# Redesigning an antibody against a molybdate transport regulator

The target is a molybdate transport system regulatory protein from Betaproteobacteria.

Target sequence: MNRLPATLTAIEREGAITLLEADALGHTVSLTLLVTSFESIWQVGQQVTLAFKDTEVSLAKSLSGRISLRNRFPVTVESIDHGKVLTRVKLHLAGHPLFAVITTRAAHHLDLQAGDRIEALIKANEMAILE

Starting antibody Fv, with heavy and light chains each numbered sequentially: VH: QVQLVQSGAEVKKPGSSVKVSCKASGYDFTDYAMHWVRQAPGQGLEWIGYILPNNGKTEYNQKFKDKATITADESTNTAYMELSSLRSEDTAVYYCARARGDDYYWGQGTLVTVSS VL: DIQMTQSPSTLSASVGDRVTITCSASSSVGSIHWYQQKPGKAPKLLIYTIWLLASGVPARFSGSGSGTEFTLTISSLQPDDFATYYCHQSRNLLLTFGQGTKVEVK

Predicted starting complex, target first:
Amino acid sequence: MNRLPATLTAIEREGAITLLEADALGHTVSLTLLVTSFESIWQVGQQVTLAFKDTEVSLAKSLSGRISLRNRFPVTVESIDHGKVLTRVKLHLAGHPLFAVITTRAAHHLDLQAGDRIEALIKANEMAILE
Amino acid sequence: QVQLVQSGAEVKKPGSSVKVSCKASGYDFTDYAMHWVRQAPGQGLEWIGYILPNNGKTEYNQKFKDKATITADESTNTAYMELSSLRSEDTAVYYCARARGDDYYWGQGTLVTVSS
Amino acid sequence: DIQMTQSPSTLSASVGDRVTITCSASSSVGSIHWYQQKPGKAPKLLIYTIWLLASGVPARFSGSGSGTEFTLTISSLQPDDFATYYCHQSRNLLLTFGQGTKVEVK
């Protein structure tokens, strides 16, 4: 479970769907949450912790074109732990540790090396808030 | 459509004050911070501060802390910035701005001219 | 408090030139954005998150850098590119702008 400290910067509601924007370490993060309780009281300026699974982090090298993933973070690869099937990648976003778990075939396809400057991609609906 | 409409240009004497307004439309006024930014003639952009209209909290660039006072009125969807003890170096275009993802919606700007 | 300093402050160039503008932060920042501004207009987002082109921005613009040092490059300057360029960052709703770099005709 990846965790990022953040400040909420925008809140928009449409029915049960809430779009939140946050500033995490100087990066704009988008979250799409389904709110089934009317007791949720997020406010702009509130300090929160963002959370997302390492298995929901996609990695891209030299990505071009348009893509629907809203959260695109510049990361540096710190270390790579290749298993037979799955590879765990330790990353840094502005010095903050993040982890991605991808298939070992995908890691080889990307030719990942320590020190690589790449993008981490997370869908807005795979982000959560820990209050 | 989001619009930020600012009050008109002002000509002021040194030592006086001015209050610039920024009326927001096309969105829920409490959903975003409202920023104020200035640009002196031939100079760059300087951030002055923000207000959170939902609770009235403000933060200021230290340079402007004793110069600017930012307020908001939820009932009229209007943010205000008051500049006190005006001096000639306060002559600038003053903008309100709201975040738009990694960009901003900008007001049209308000020229404040301070001259004797 | 983070200060951002651009270099050069003014740059004279001809159409077709490769133009490079730098932005130095007083301490490490996570990300920066680049804006283009023409006289009498509000700033326009050019590049966000160090290297990502904003919608409709031509491929001759590129960004790079990390930590405290960032660069905007125009690979082949066009007549529409004579303008002032600003680096910008935000952190926890606090905004910082570089002082600007004016690119003018030689």

All structures and binding outcomes here come from prediction rather than measurement.

## Round 1: light N92V

Q: Light Asn92, in CDR-L3, hydrogen-bonds to target Thr7 and, through its backbone, to target Asp23. Is predicted binding diminished by N92V?

A: Yes, greatly, so the starting design stays. No reliable bound structure emerges to show new contacts. Valine's branched side chain may be a poor fit for this loop's shape.

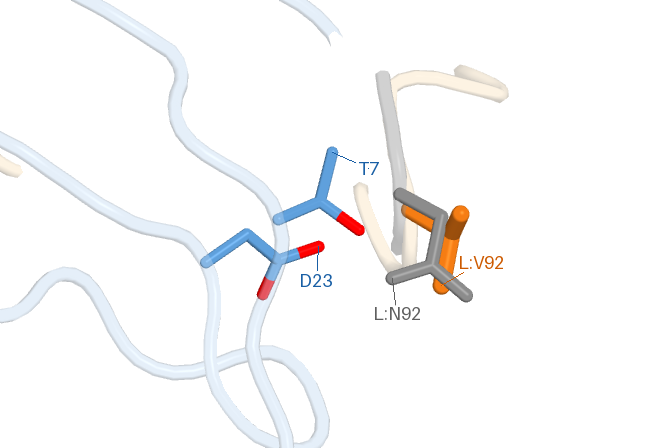
Light N92V near target Thr7 and Asp23, with the old side chain gray, the new one orange and target residues blue. These views use one predicted model apiece and draw its polar contacts as dashes; some don't hold up in repeat predictions, and the text doesn't count them.

## Round 2: light G30F and R91H

Q: Light Gly30, in CDR-L1, grazes target Leu25, His27 and Ala94, while light Arg91, in CDR-L3, rests against that leucine. How do G30F and R91H together alter the interaction?

A: The predicted interaction is sharply diminished, and both are dropped. The complex is too uncertain to interpret. Phenylalanine could crowd the interface, but neither substitution can be blamed individually.

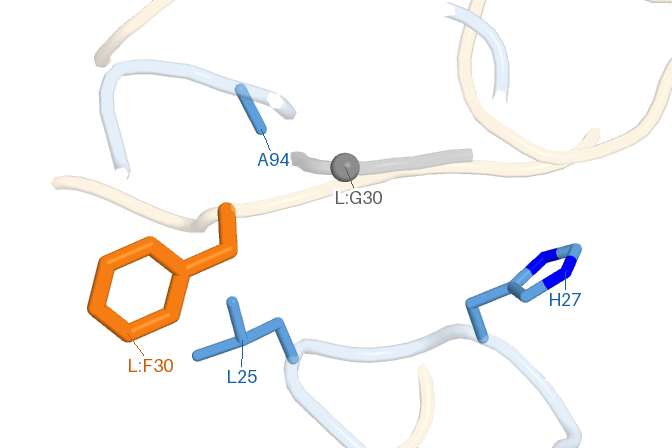
Light G30F with target Leu25, His27 and Ala94.

## Round 3: light G30K

Q: Is binding lost when G30K alone replaces light Gly30, which only skims target Leu25, His27 and Ala94?

A: Yes, predicted binding declines, and glycine stays. The lysine lies against target Leu25 and Ala94 and hydrogen-bonds to the latter's backbone. Elsewhere, light Thr49 gains contact with target His27, light Leu52 shifts from target Arg72 to Glu119, and light Arg91 leaves target Leu25. Accommodating the long side chain seems to cost more than its contacts repay.

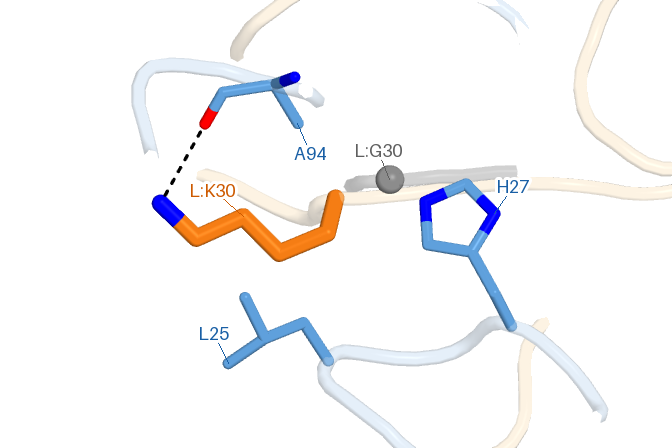
Light G30K with target Leu25, His27 and Ala94.

## Round 4: light R91D

Q: Light Arg91 leans on target Leu25. Is binding enhanced by reversing its charge with R91D?

A: No, it is predicted to be greatly diminished, so arginine stays. There is no dependable model of the new contacts, although repulsion from nearby target Asp23 is a plausible cause.

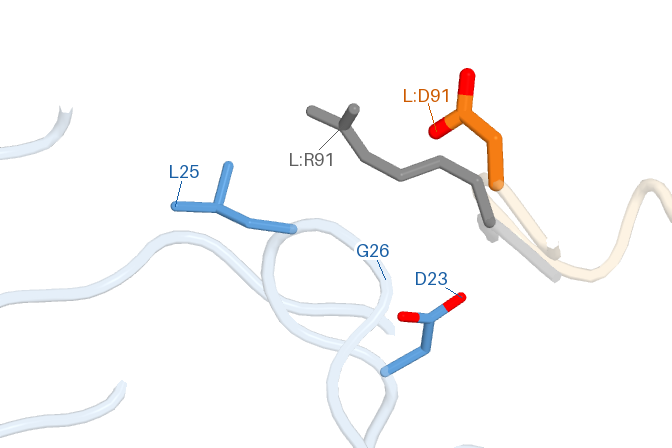
Light R91D with target Asp23, Leu25 and Gly26.

## Round 5: light N92G

Q: Light Asn92 bonds to target Thr7 by its side chain and to target Asp23 by its backbone. Is binding diminished when N92G removes the side chain?

A: No, predicted binding is enhanced, making this the best design so far. The backbone bond survives, and light Ser90 now also hydrogen-bonds to target Asp23. The bond to target Thr7 disappears, as does light Arg91's packing against target Leu25. Small, flexible glycine probably lets the loop settle better around the target's aspartate.

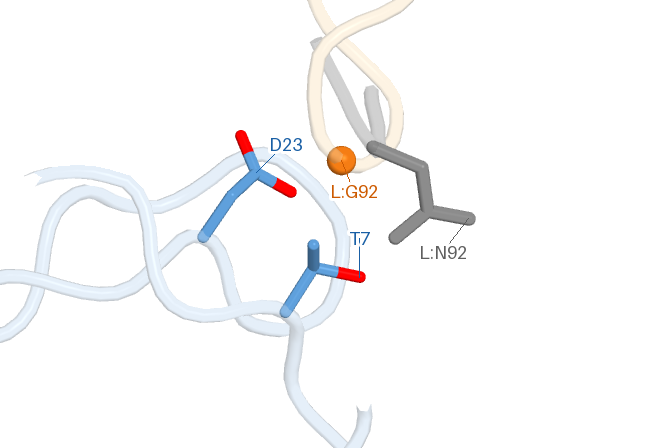
Light N92G with target Thr7 and Asp23.

## Round 6: light S31D

Q: Light Ser31, in CDR-L1, sits against target Gly26 and His27. What does S31D do to the interaction?

A: The computed interaction is much weaker, so the substitution is discarded. Aspartate keeps the packing and adds hydrogen bonds to target His27 and the backbones of target Gly26 and Thr28, so the contacts do not explain the loss. One possibility is the cost of stripping water from a charged group.

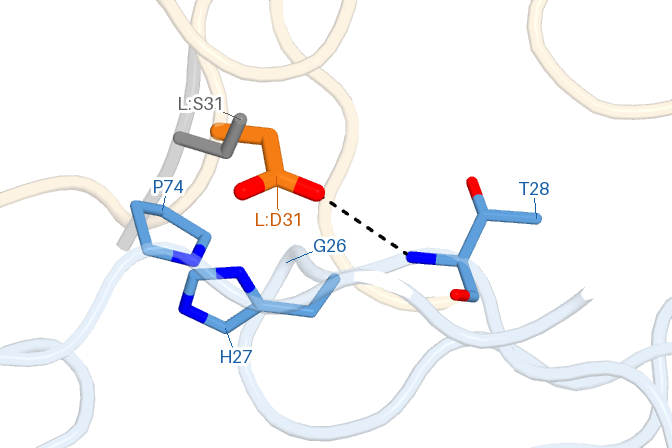
Light S31D with target Gly26, His27, Thr28 and Pro74.

## Round 7: heavy D31N and light S31N

Q: Heavy Asp31, in CDR-H1, rests on target Ile11, and their backbones share a hydrogen bond. Light Ser31 contacts target Gly26 and His27. Is binding lost with heavy D31N plus light S31N?

A: No, the prediction shows a gain, and both are carried forward. The old contacts remain, while heavy Asn31 adds a hydrogen bond to the backbone of target Ile11, and light Asn31 to that of target Gly26. Unlike aspartate, neutral asparagine can donate a side-chain hydrogen bond to a backbone carbonyl. That may explain the gain, though either substitution or both could be responsible.

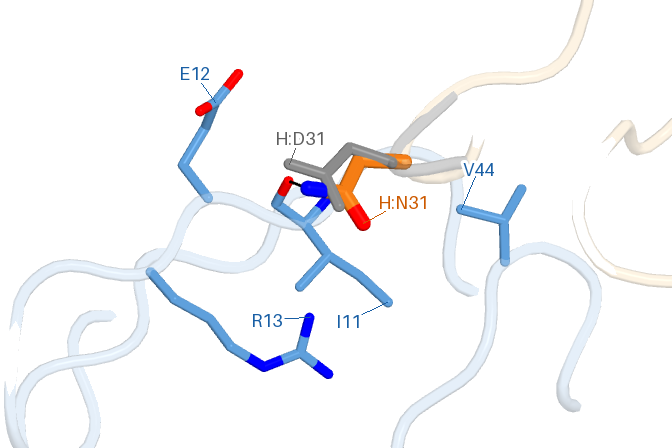
Heavy D31N with target Ile11, Glu12, Arg13 and Val44.

## Round 8: light G30S

Q: In the best design so far, the backbone of light Gly30 hydrogen-bonds to target His27. Does G30S enhance binding?

A: No, predicted binding is essentially unaltered, and glycine is retained. Serine bonds to the backbone of target Leu25 instead, apparently an even trade for a side chain small enough to fit.

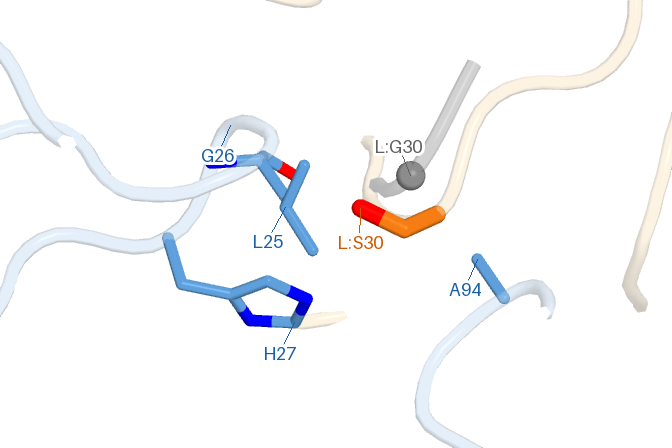
Light G30S with target Leu25, Gly26, His27 and Ala94.

## Round 9: heavy Y32L and light L93I

Q: Heavy Tyr32, in CDR-H1, lies across target Ala10 and Glu12 and hydrogen-bonds to the glutamate. Light Leu93, in CDR-L3, presses against target Thr9. Is binding diminished by heavy Y32L with light L93I?

A: Yes, modelled binding falls steeply, and neither is kept. Heavy Leu32 retains only the contact with target Ala10, and heavy Asn31 loses its side-chain bond to target Ile11. Light Ile93 merely brushes target Thr9 and its surroundings. The missing tyrosine hydroxyl and the looser packing could both matter, but their effects cannot be separated here.

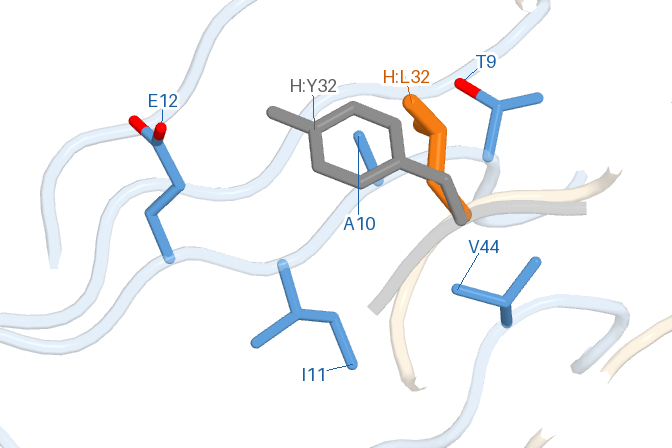
Heavy Y32L with target Thr9, Ala10, Ile11, Glu12 and Val44.

## Round 10: light S90R

Q: Light Ser90, in CDR-L3, hydrogen-bonds to target Asp23. How does S90R change the interaction?

A: It leaves the predicted interaction about the same, so serine stays. The longer arginine bonds to target Thr28 instead, which likely compensates for the lost partner.

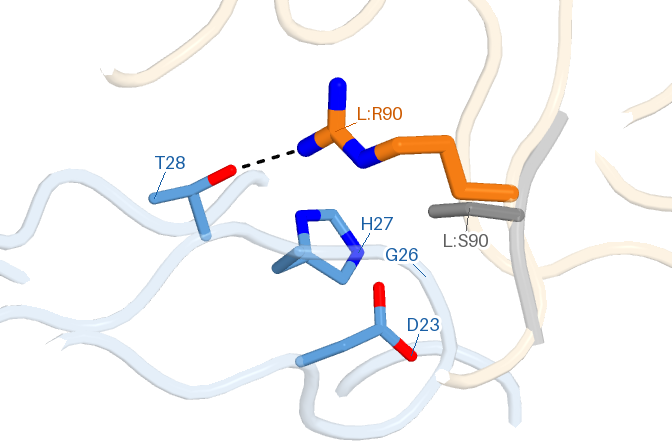
Light S90R with target Asp23, Gly26, His27 and Thr28.

## Round 11: light R91W

Q: Light Arg91 now makes only glancing contact with target Asp23. Is binding lost with R91W?

A: No, it is predicted to be preserved, but without a clear gain arginine remains. Tryptophan settles against target Leu25, a reasonable hydrophobic partner. This suggests that the position does not require a positive charge.

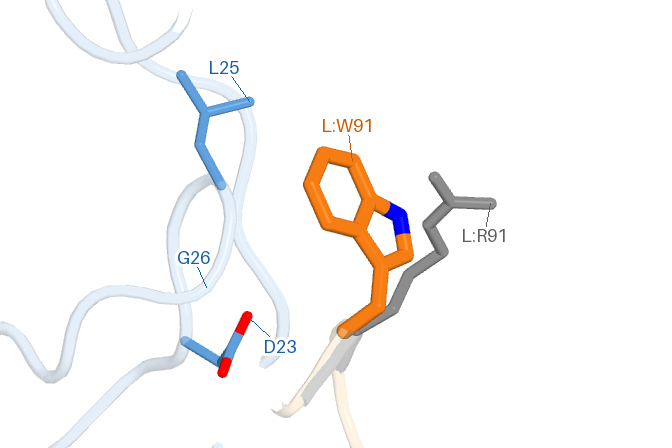
Light R91W with target Asp23, Leu25 and Gly26.

## Round 12: light G92D and L93V

Q: The backbone of light Gly92 bonds to target Asp23, and light Leu93 rests on target Thr9. Is binding enhanced by G92D with L93V?

A: No, computed binding is greatly diminished, and the pair is dropped. Both new residues bond to target Asp23 through their backbones, light Val93 meets target Thr7 instead of Thr9, and light Arg91 regains target Leu25. Placing an acid near the target's aspartate, giving up glycine's flexibility or shortening the leucine could each contribute.

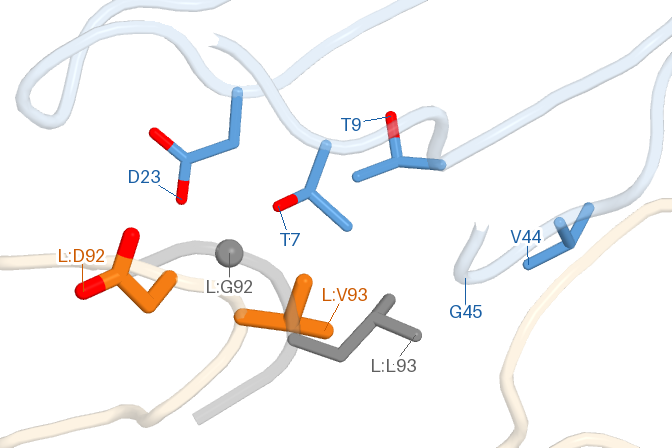
Light G92D and L93V with target Thr7, Thr9, Asp23, Val44 and Gly45.

## Round 13: light L52R

Q: Light Leu52, in CDR-L2, lies alongside target Arg72. Is binding diminished in the L52R variant?

A: No, predicted binding is enhanced, and the substitution joins the best design so far. Light Arg52 still contacts target Arg72, hydrogen-bonds to its backbone and forms a salt bridge with target Glu119. These additions appear to outweigh having two positive side chains close together.

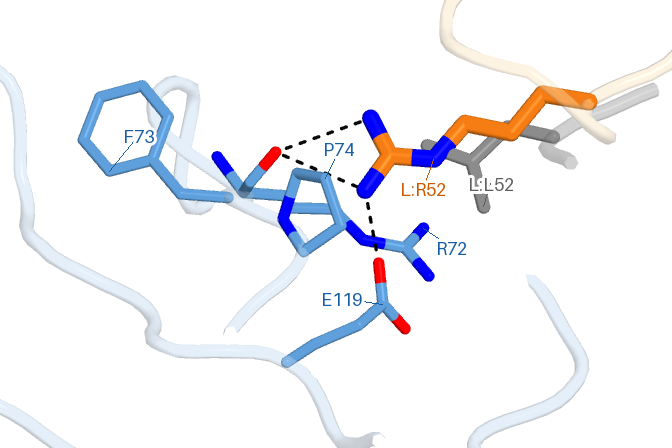
Light L52R with target Arg72, Phe73, Pro74 and Glu119.

## Round 14: light L93T

Q: Light Leu93 packs against target Thr9. How does L93T alter the interaction?

A: The predicted interaction is far weaker, so leucine stays. The shorter, more polar threonine scarcely reaches target Thr7 and Thr9. Because this substitution comes alone, it points to the leucine itself as important, probably for its reach and nonpolar surface.

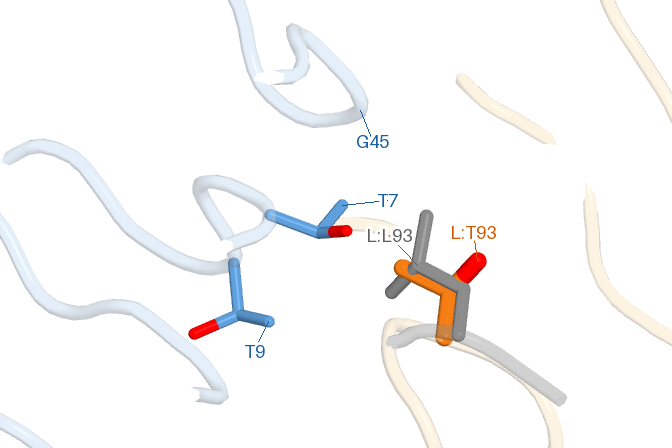
Light L93T with target Thr7, Thr9 and Gly45.

## The final design: heavy D31N with light S31N, L52R and N92G

The best design overall comes from round 13. It is predicted to bind far better than the starting antibody, and its interface is modelled with confidence.

Final sequence: VH: QVQLVQSGAEVKKPGSSVKVSCKASGYDFTNYAMHWVRQAPGQGLEWIGYILPNNGKTEYNQKFKDKATITADESTNTAYMELSSLRSEDTAVYYCARARGDDYYWGQGTLVTVSS VL: DIQMTQSPSTLSASVGDRVTITCSASSSVGNIHWYQQKPGKAPKLLIYTIWRLASGVPARFSGSGSGTEFTLTISSLQPDDFATYYCHQSRGLLLTFGQGTKVEVK

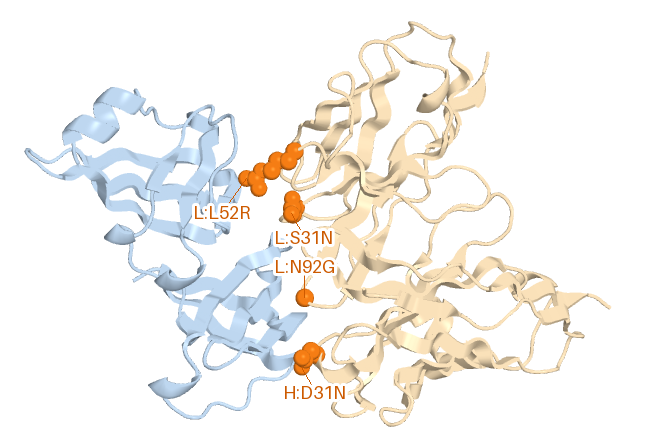
The whole final complex, with the target pale blue, the binder pale orange and side chains that differ from the start as orange spheres.

## What this target wants from a binder

The predictions favor neutral hydrogen-bond donors facing the target's backbone: heavy Asn31 at target Ile11 and light Asn31 at target Gly26, tested only as a pair. They also favor a long, positive side chain at light 52, within reach of target Glu119.

In CDR-L3, they favor glycine at light 92, beside target Asp23, and leucine at light 93, against target Thr9. Heavy Tyr32 looks worth keeping for its packing and its bond to target Glu12, although it is never changed alone. Untested contacts complete the interface, including heavy Leu52 with target Val44, heavy Asp102 with target Thr28, light Thr49 with target Pro74 and light Trp51 with target Glu119.

The light chain tolerates serine at 30, arginine at 90 and tryptophan at 91, with no clear predicted benefit. On that same chain, the predictions argue against aspartate at 31 or 91, large side chains at 30, valine at 92 and beta-branched residues at 93, most clearly threonine. Extra contacts alone do not ensure better predicted binding: the side chain's size and charge also need to suit the site.